# An antibody Fv against a CHY-type domain-containing protein

The starting design is an antibody Fv set against a CHY-type domain-containing protein from Lactobacillales. Every structure and binding effect described here, however reasonable it looks, is computed and not measured.

Target: MQEAREIRGLDLDREGRCRHYHLPVDVLALYCATCQAYYACYQCHAALADHDFTLIQKDQKGALLCGVCRTSFDQETYRALGHCPRCQAAFNPACQRHAGLYFASEKEKNHNGGVRFNER

Starting design: VH: QVQLQQSGPRLVRPSQTLSLTCAISGDSIKSRGTFWSWIRQSPSRGLEWLGRTNYDDKWQNDYAVSVKSRITVNPDTSRNQFTLQLNSVTPEDTALYYCARIRLIRSGGPTEYFDYWGQGTLVTVSS VL: QSALTQPASVSGSPGQSITISCTGTSSDIAGMNSFNWYQQHPDKAPKVLLYEVSKRASGVSSRFSGSKSGNTASLTISGLQAEDQADYHCSSEGLEEPIVFGGGTKLTVL

In silico complex, binder last:
């Protein structure tokens, strides 16, 4: 609808790279439903928001955003491709390896607060 | 309280399959945010990550490029253990083999490190 | 084949501070805050000292500290003691593989 989808984060460049992740492939942003906004990374959300990242539910549309072309897409597409479905921009493979921080499992419902595993 | 107990043969002939088992106590092999890995150590190559398995709604595997064509890591949920299978071994595969747990920590950002290790198994590949 | 470069050996006297470096490249390392350090005594499995560059694992002395500048992580051991004589390994998350180790550094306490 409206928009060039904006990305929130610290020290952002034009393609959504941030203070914490600034490699050529660090161009993927993730949607927090509580904030109703895209964030460049988990640490950017932790620095800017007053709550834990809200897990992306399996049926949530448009929860991934390519910083290069600003196309949104779903986690199913992201997990299958590992690159932008429109512009083919490669994404950092580490993001998929860390999926448990961002995506709800089939047994997790929407809940406020982030994923709770390996507590400290 | 987590313990990793290794078992398997210590001598393997060239061209055979190296097979090791890591039994887990004090944790579940299906725990979210954990990865179950094999690492080896030799004087010439130091520590070398070989592969891992994890459960996130389904089983996933990652393998090191150097062994990808020869390695399989298999979870066994009923016994709460995982295995290493390394096919077609040569003397270059002689090493001290470890299993280890990788823990994904969300404190300050995603971090993966090995917090528990098995006791190590020295495997010699020799004719 | 290691994407992480460590010195092969370092030495120091009891009471001194020493620093071990671990240098990666931006083309090989997936995240700049994913450096970990492990201590390994002879005939023992490695034991995590630091994770996420500078965070100490449970039970690790405050004499062990970590920092990062650019692509180089550093482990500093202050007040060097005889029991610190060990091998030290850095690791990080790689782009091609989830885990990459440095070549290891042998610390000798003289």
């Amino acid at each position: 609808m409206q928009e060039a989808r904006e990305i929130r984060g610290l020290d952002l460049d034009r393609e959504g790279r941030c203070r914490h992740y600034h490699l050529p492939v660090d161009v993927l942003a993730l949607y927090c439903a509580t904030c109703q906004a895209y964030y460049a990374c988990y640490q950017c959300h932790a620095a800017l928001a007053d709550h834990d990242f809200t897990l992306i539910q399996k049926d949530q549309k448009g929860a991934l955003l390519c910083g290069v072309c600003r196309t949104s897409f779903d986690q199913e597409t992201y997990r299958a491709l590992g690159h932008c479905p429109r512009c083919q921009a490669a994404f950092n493979p580490a993001c998929q390896r860390h999926a448990g921080l961002y995506f709800a499992s089939e047994k997790e419902k929407n809940h406020n607060g982030g994923v709770r595993f390996n507590e400290r | 309280q987590v313990q990793l107990q290794q078992s398997g043969p210590r001598l393997v002939r060239p061209s055979q399959t190296l097979s090791l088992t890591c039994a887990i106590s004090g944790d579940s092999i299906k725990s979210r945010g954990t990865f179950w890995s094999w690492i080896r150590q030799s004087p010439s190559r130091g520590l070398e990550w070989l592969g891992r398995t994890n459960y996130d709604d389904k089983w996933q595997n990652d393998y090191a490029v150097s062994v990808k064509s020869r390695i399989t890591v298999n979870p066994d949920t009923s016994r709460n253990q995982f295995t290493l299978q390394l096919n077609s071994v040569t003397p270059e595969d002689t090493a001290l083999y470890y299993c280890a747990r990788i823990r994904l920590i969300r404190s300050g950002g995603p971090t993966e490190y090995f917090d528990y290790w098995g006791q190590g198994t020295l495997v010699t590949v020799s004719s | 084949q290691s994407a992480l470069t460590q010195p092969a050996s370092v030495s120091g006297s009891p009471g001194q501070s020493i620093t071990i470096s671990c240098t990666g490249t931006s083309s090989d390392i997936a995240g700049m805050n994913s450096f970990n350090w492990y201590q390994q005594h002879p005939d023992k499995a490695p034991k995590v000292l630091l994770y996420e560059v500078s965070k100490r694992a449970s039970g690790v002395s405050s004499r062990f500290s970590g920092s990062k500048s650019g692509n180089t992580a550093s482990l500093t051991i202050s007040g060097l003691q005889a029991e610190d004589q060990a091998d030290y390994h850095c690791s990080s998350e790689g782009l091609e593989e989830p885990i990459v180790f440095g070549g290891g550094t042998k610390l000798t306490v003289l």

Numbering is sequential along each chain. Binder residues carry VH or VL, and unprefixed residues belong to the target.

CDR-L3 meets a helical stretch of the target, where VL E93 forms a salt bridge with R97 and the backbones of VL G94 and VL L95 hydrogen-bond to it. CDR-H3 lies against Y42, H98, L101, F117 and N118. Elsewhere, VH R32 pairs with E108 and VH D56 with R79.

Each variant is compared with its parent, the best design so far, and its mutations are carried forward only if it becomes the new parent.

## VH I105Q

Predicted affinity is about the same. The isoleucine rests against N118, whereas the polar glutamine only grazes L101 and neighboring contacts shift, so this packing appears dispensable.

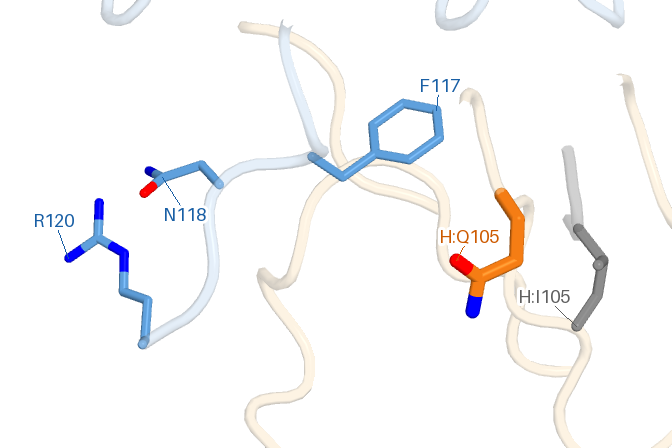
VH I105Q near F117, N118 and R120, with the old side chain gray, the new one orange and target residues blue. Only one of the repeated predictions is pictured each time, with dashes for its possible hydrogen bonds; the text counts only contacts that most of the models share.

## VL L95V

Computed binding goes down. The parent's leucine hydrogen-bonds to R97 through its backbone. Valine is shorter and branches closer to the main chain, which may disturb that geometry, but the variant cannot be placed reliably.

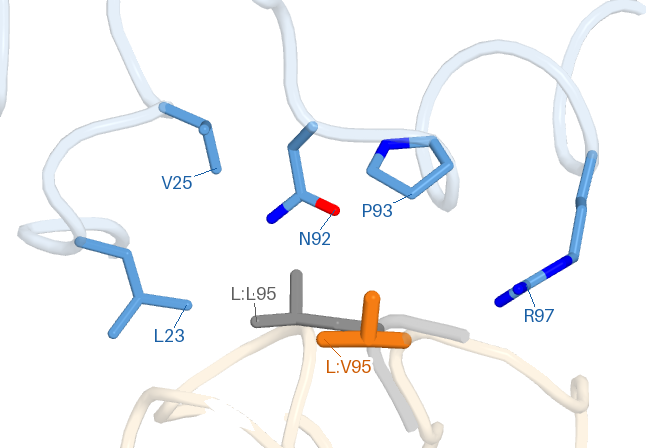
VL L95V near L23, P93 and R97.

## VH E112D + VL L95Q

This pair is strongly disfavored by the calculation. It shortens an acid at the fringe of R97 and H98 and makes VL position 95 polar. No dependable structure emerges, and the two effects cannot be separated.

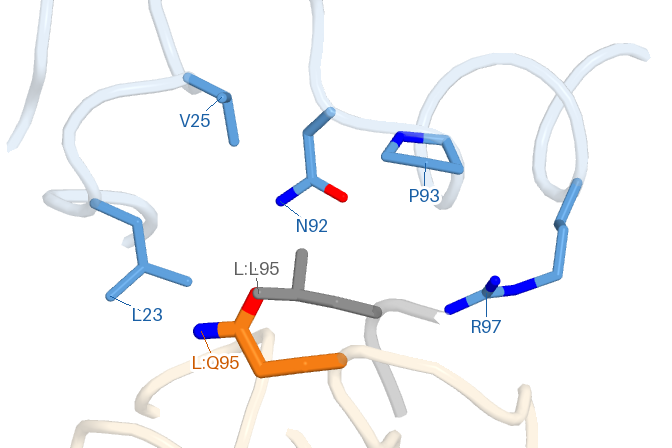
VL L95Q beside L23, P93 and R97.

## VH F35V + VL A30T

The modelled interface deteriorates. In the parent, VH F35 brushes R97 and the VL A30 backbone hydrogen-bonds to N92. Either the lost ring or the added branching could be responsible, as the new contacts are uncertain.

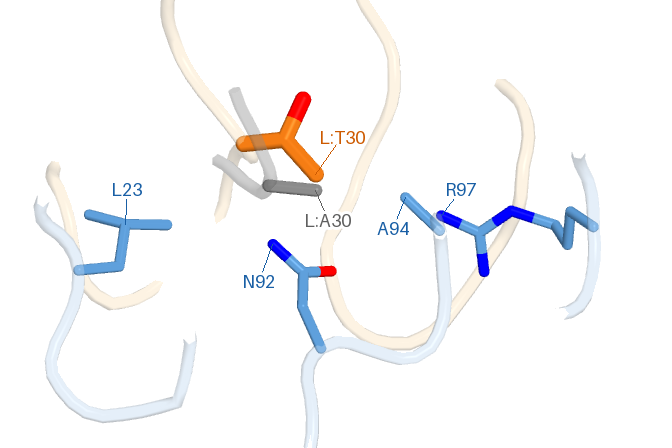
VL A30T near L23, N92 and A94.

## VH R103K + VH E112D + VL E97G

Predicted affinity is lower. VH R103 lies against N118 and hydrogen-bonds to it, which lysine may not reproduce, while both original acids lightly contact R97. Without a trustworthy pose, the cause stays open.

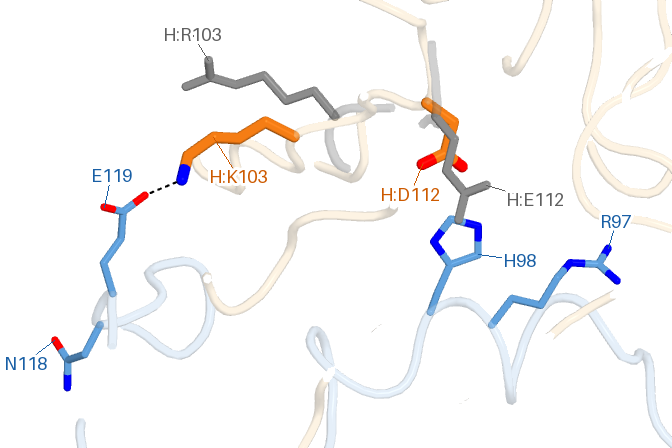
VH R103K + VH E112D with R97, H98 and N118.

## VL E93L

Computed binding holds steady. Leucine gives up the salt bridge to R97 and a hydrogen bond to H98, and the pairing of VH D56 with R79 also goes. New packing elsewhere, including VL M32 against H22, may compensate.

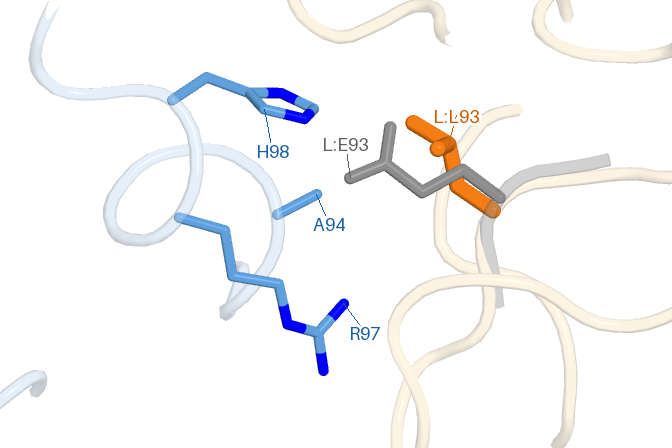
VL E93L beside A94, R97 and H98.

## VH L104N + VH I105E + VL L95E

These mutations are predicted to destabilize the complex greatly. Hydrophobic side chains become polar or charged, including VH L104, which covers H98 and F117. Loss of nonpolar contact is a plausible cause, though the variant's placement is unresolved.

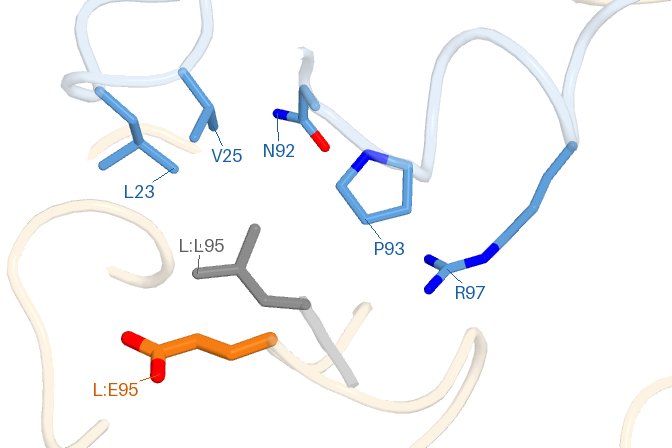
VL L95E, laid onto the parent's pose, near L23, P93 and R97.

## VH R103G

The calculation disfavors this mutation. Glycine removes the side chain that hydrogen-bonds to N118 and may also loosen CDR-H3. No reliable model distinguishes these explanations.

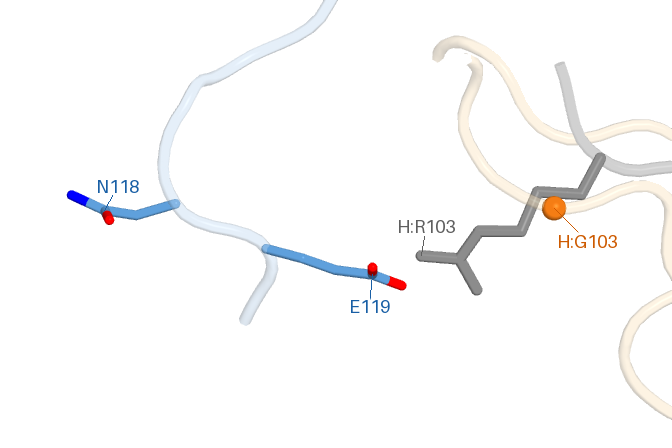
VH R103G near N118 and E119.

## VH R52D

Predicted affinity is higher, and this variant becomes the parent. Arginine puts a positive charge close to R97, whereas aspartate forms a salt bridge with it. VH D62 and VH F35 also engage R97, although VL A30 loses its bond to N92. Turning repulsion into attraction probably explains the gain.

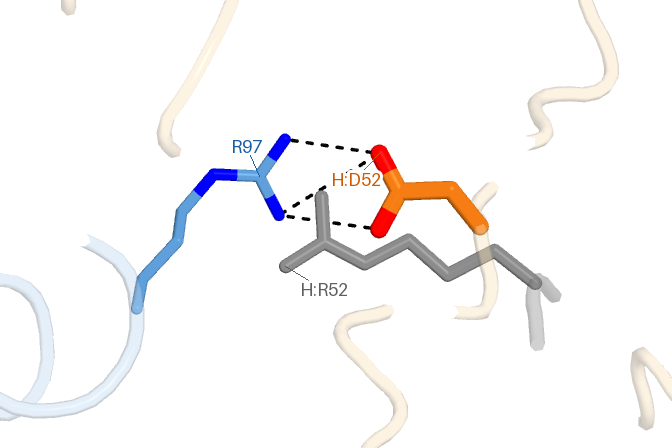
VH R52D beside R97.

## VH F35E + VH D57Y + VH R103Q

Computed binding goes down sharply. The mutations remove a ring lying against R97, an acid paired with K58 and an arginine near N118. Any of these losses could matter, and the new arrangement is uncertain.

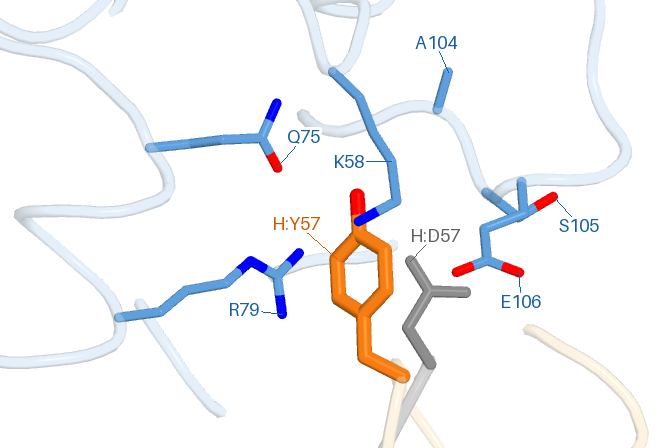
VH D57Y, laid onto the parent's pose, near K58, S105 and E106.

## VH R106F

The modelled interface neither improves nor deteriorates. Arginine lies against Y42 and L101, while phenylalanine keeps the Y42 contact and hydrogen-bonds to R116 through its backbone. Packing seems to matter more than charge here.

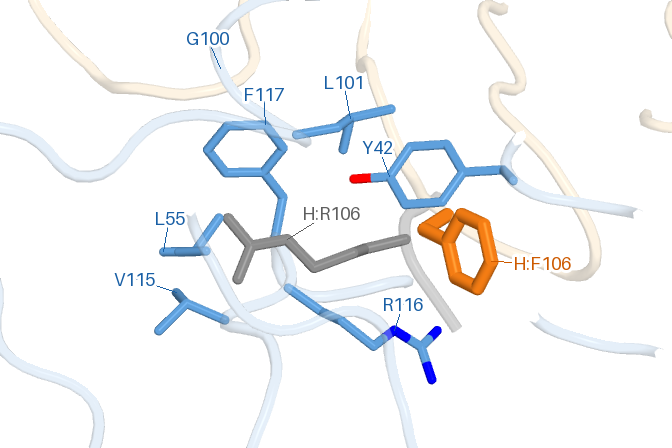
VH R106F with Y42, L101 and R116.

## VL E93W + VL I99Y

Predicted affinity is lower with these aromatics. Tryptophan settles against R97 and H98, where this parent's glutamate only skims Y21 and A94. Tyrosine, like the isoleucine before it, hardly reaches R97. VH D57 loses its salt bridge to K58, but the contacts do not clearly explain the decline.

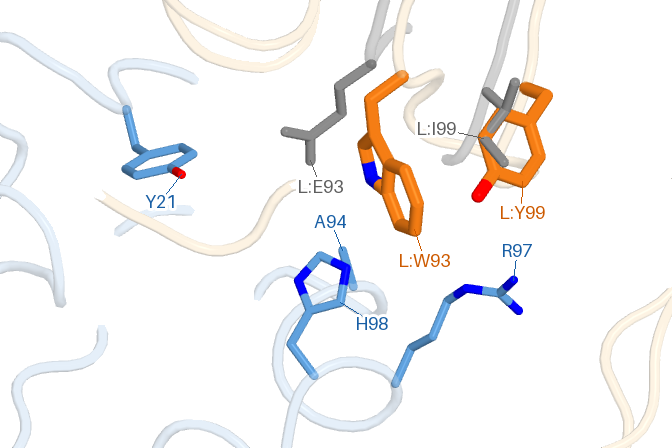
VL E93W + VL I99Y near A94, R97 and H98.

## VH Q60Y + VH G108E

The modelled interface improves, and both mutations are carried forward. Glutamine only brushes Q96, but tyrosine lies against R79 and hydrogen-bonds to it, as suits a ring bearing a hydroxyl. The new glutamate makes only slight contact with Q43. Tyrosine is the likelier contributor, though it is not tested alone.

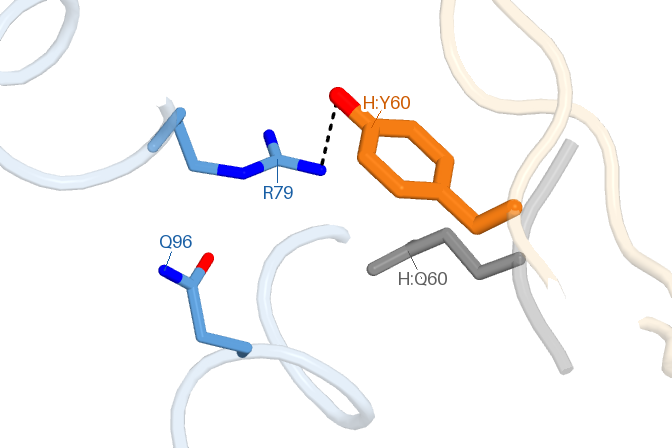
VH Q60Y with R79 and Q96.

## VH G33L + VL G31Y

This pair is predicted to stabilize the complex and gives the next parent. Both glycines make little or no target contact. Leucine now covers G100 and L101, while tyrosine nestles against Y21 and L23 and hydrogen-bonds to D26 and N92. Each plausibly fills unused space, but their shares are unknown.

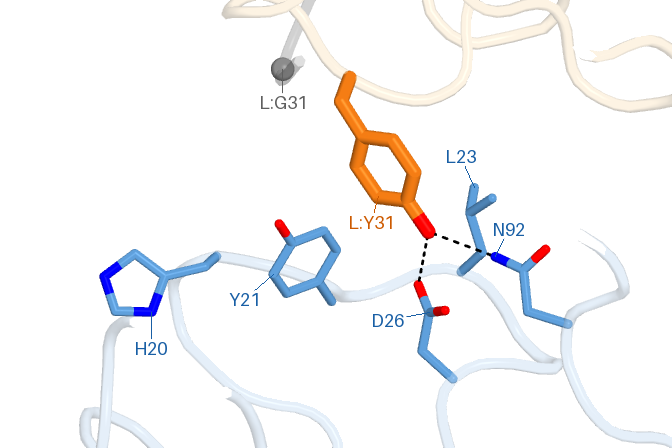
VL G31Y near Y21, L23, D26 and N92, with the old binder laid onto the new pose.

## VH L33N + VH R106Y + VL Y31K

Computed binding goes down. Asparagine keeps contact with G100 but loses L101, and lysine retains only Y21. VH Y106 lies against Y42 and L101 but lacks the arginine's bond to the F53 backbone. The decline may reflect thinner packing by CDR-H1 and CDR-L1.

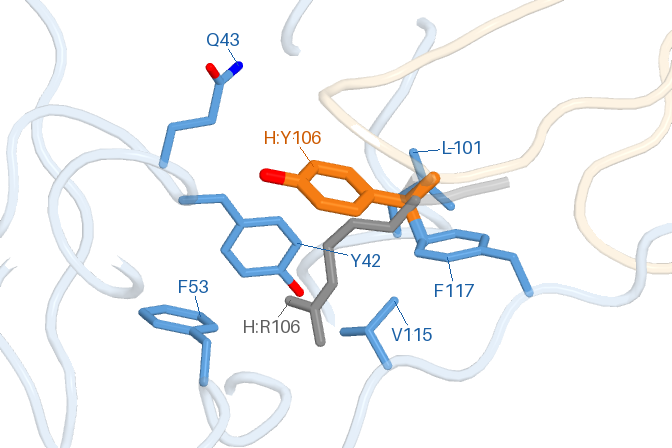
VH R106Y near Y42, F53 and L101.

## VH D52R + VH T111V + VL G94F

The calculation favors this combination, which becomes the parent. Restoring arginine costs the salt bridges from VH D52 and VH D62 to R97, and valine, like threonine, makes no consistent target contact. However, the VL F94 backbone gains a hydrogen bond to R97, VL A30 regains N92, and VL Y31 reaches A94 and H98. Better seating of the VL loops may outweigh the lost charge pairs, so the result does not show that the arginine itself helps.

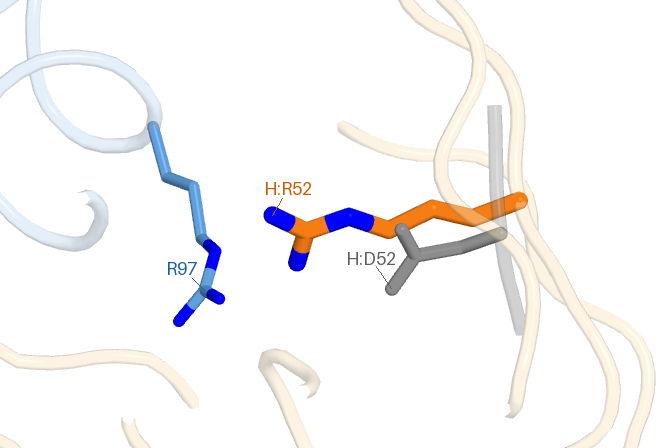
VH D52R beside R97.

## What the predictions favor

The best design carries VH G33L + VH Q60Y + VH G108E + VH T111V + VL G31Y + VL G94F, and its predicted affinity is far higher than that of the start.

Final design: VH: QVQLQQSGPRLVRPSQTLSLTCAISGDSIKSRLTFWSWIRQSPSRGLEWLGRTNYDDKWYNDYAVSVKSRITVNPDTSRNQFTLQLNSVTPEDTALYYCARIRLIRSEGPVEYFDYWGQGTLVTVSS VL: QSALTQPASVSGSPGQSITISCTGTSSDIAYMNSFNWYQQHPDKAPKVLLYEVSKRASGVSSRFSGSKSGNTASLTISGLQAEDQADYHCSSEFLEEPIVFGGGTKLTVL

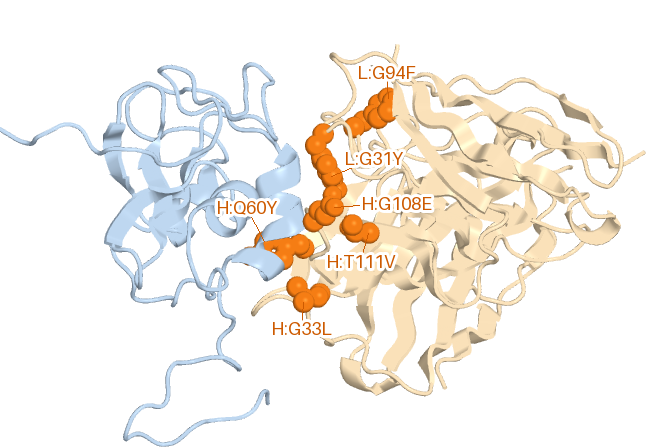
The final complex, with the target pale blue, the binder pale orange and side chains that differ from the start as orange spheres.

The modelled interface centers on the target's helical stretch from P93 to L101. The predictions favor covering it with nonpolar or aromatic side chains: VH L33, VH L104, VH P110, VL Y31 and VL L95. CDR-L3 holds R97 through backbone hydrogen bonds and VL E93. An acid at VH position 52 is favored when introduced alone, though the best design does without it.

Around this center, R79 suits VH Y60 and the acidic VH D56, K58 pairs with VH D57, and E108 with the basic VH R32. Y42 accepts arginine or phenylalanine at VH position 106.

The predictions argue against valine at VL position 95 and glycine at VH position 103. Polar replacements for VL L95, VH L33, VH F35 and VH L104 also look best avoided, as do VL Y31K and VH D57Y, although that evidence comes only from combined mutations.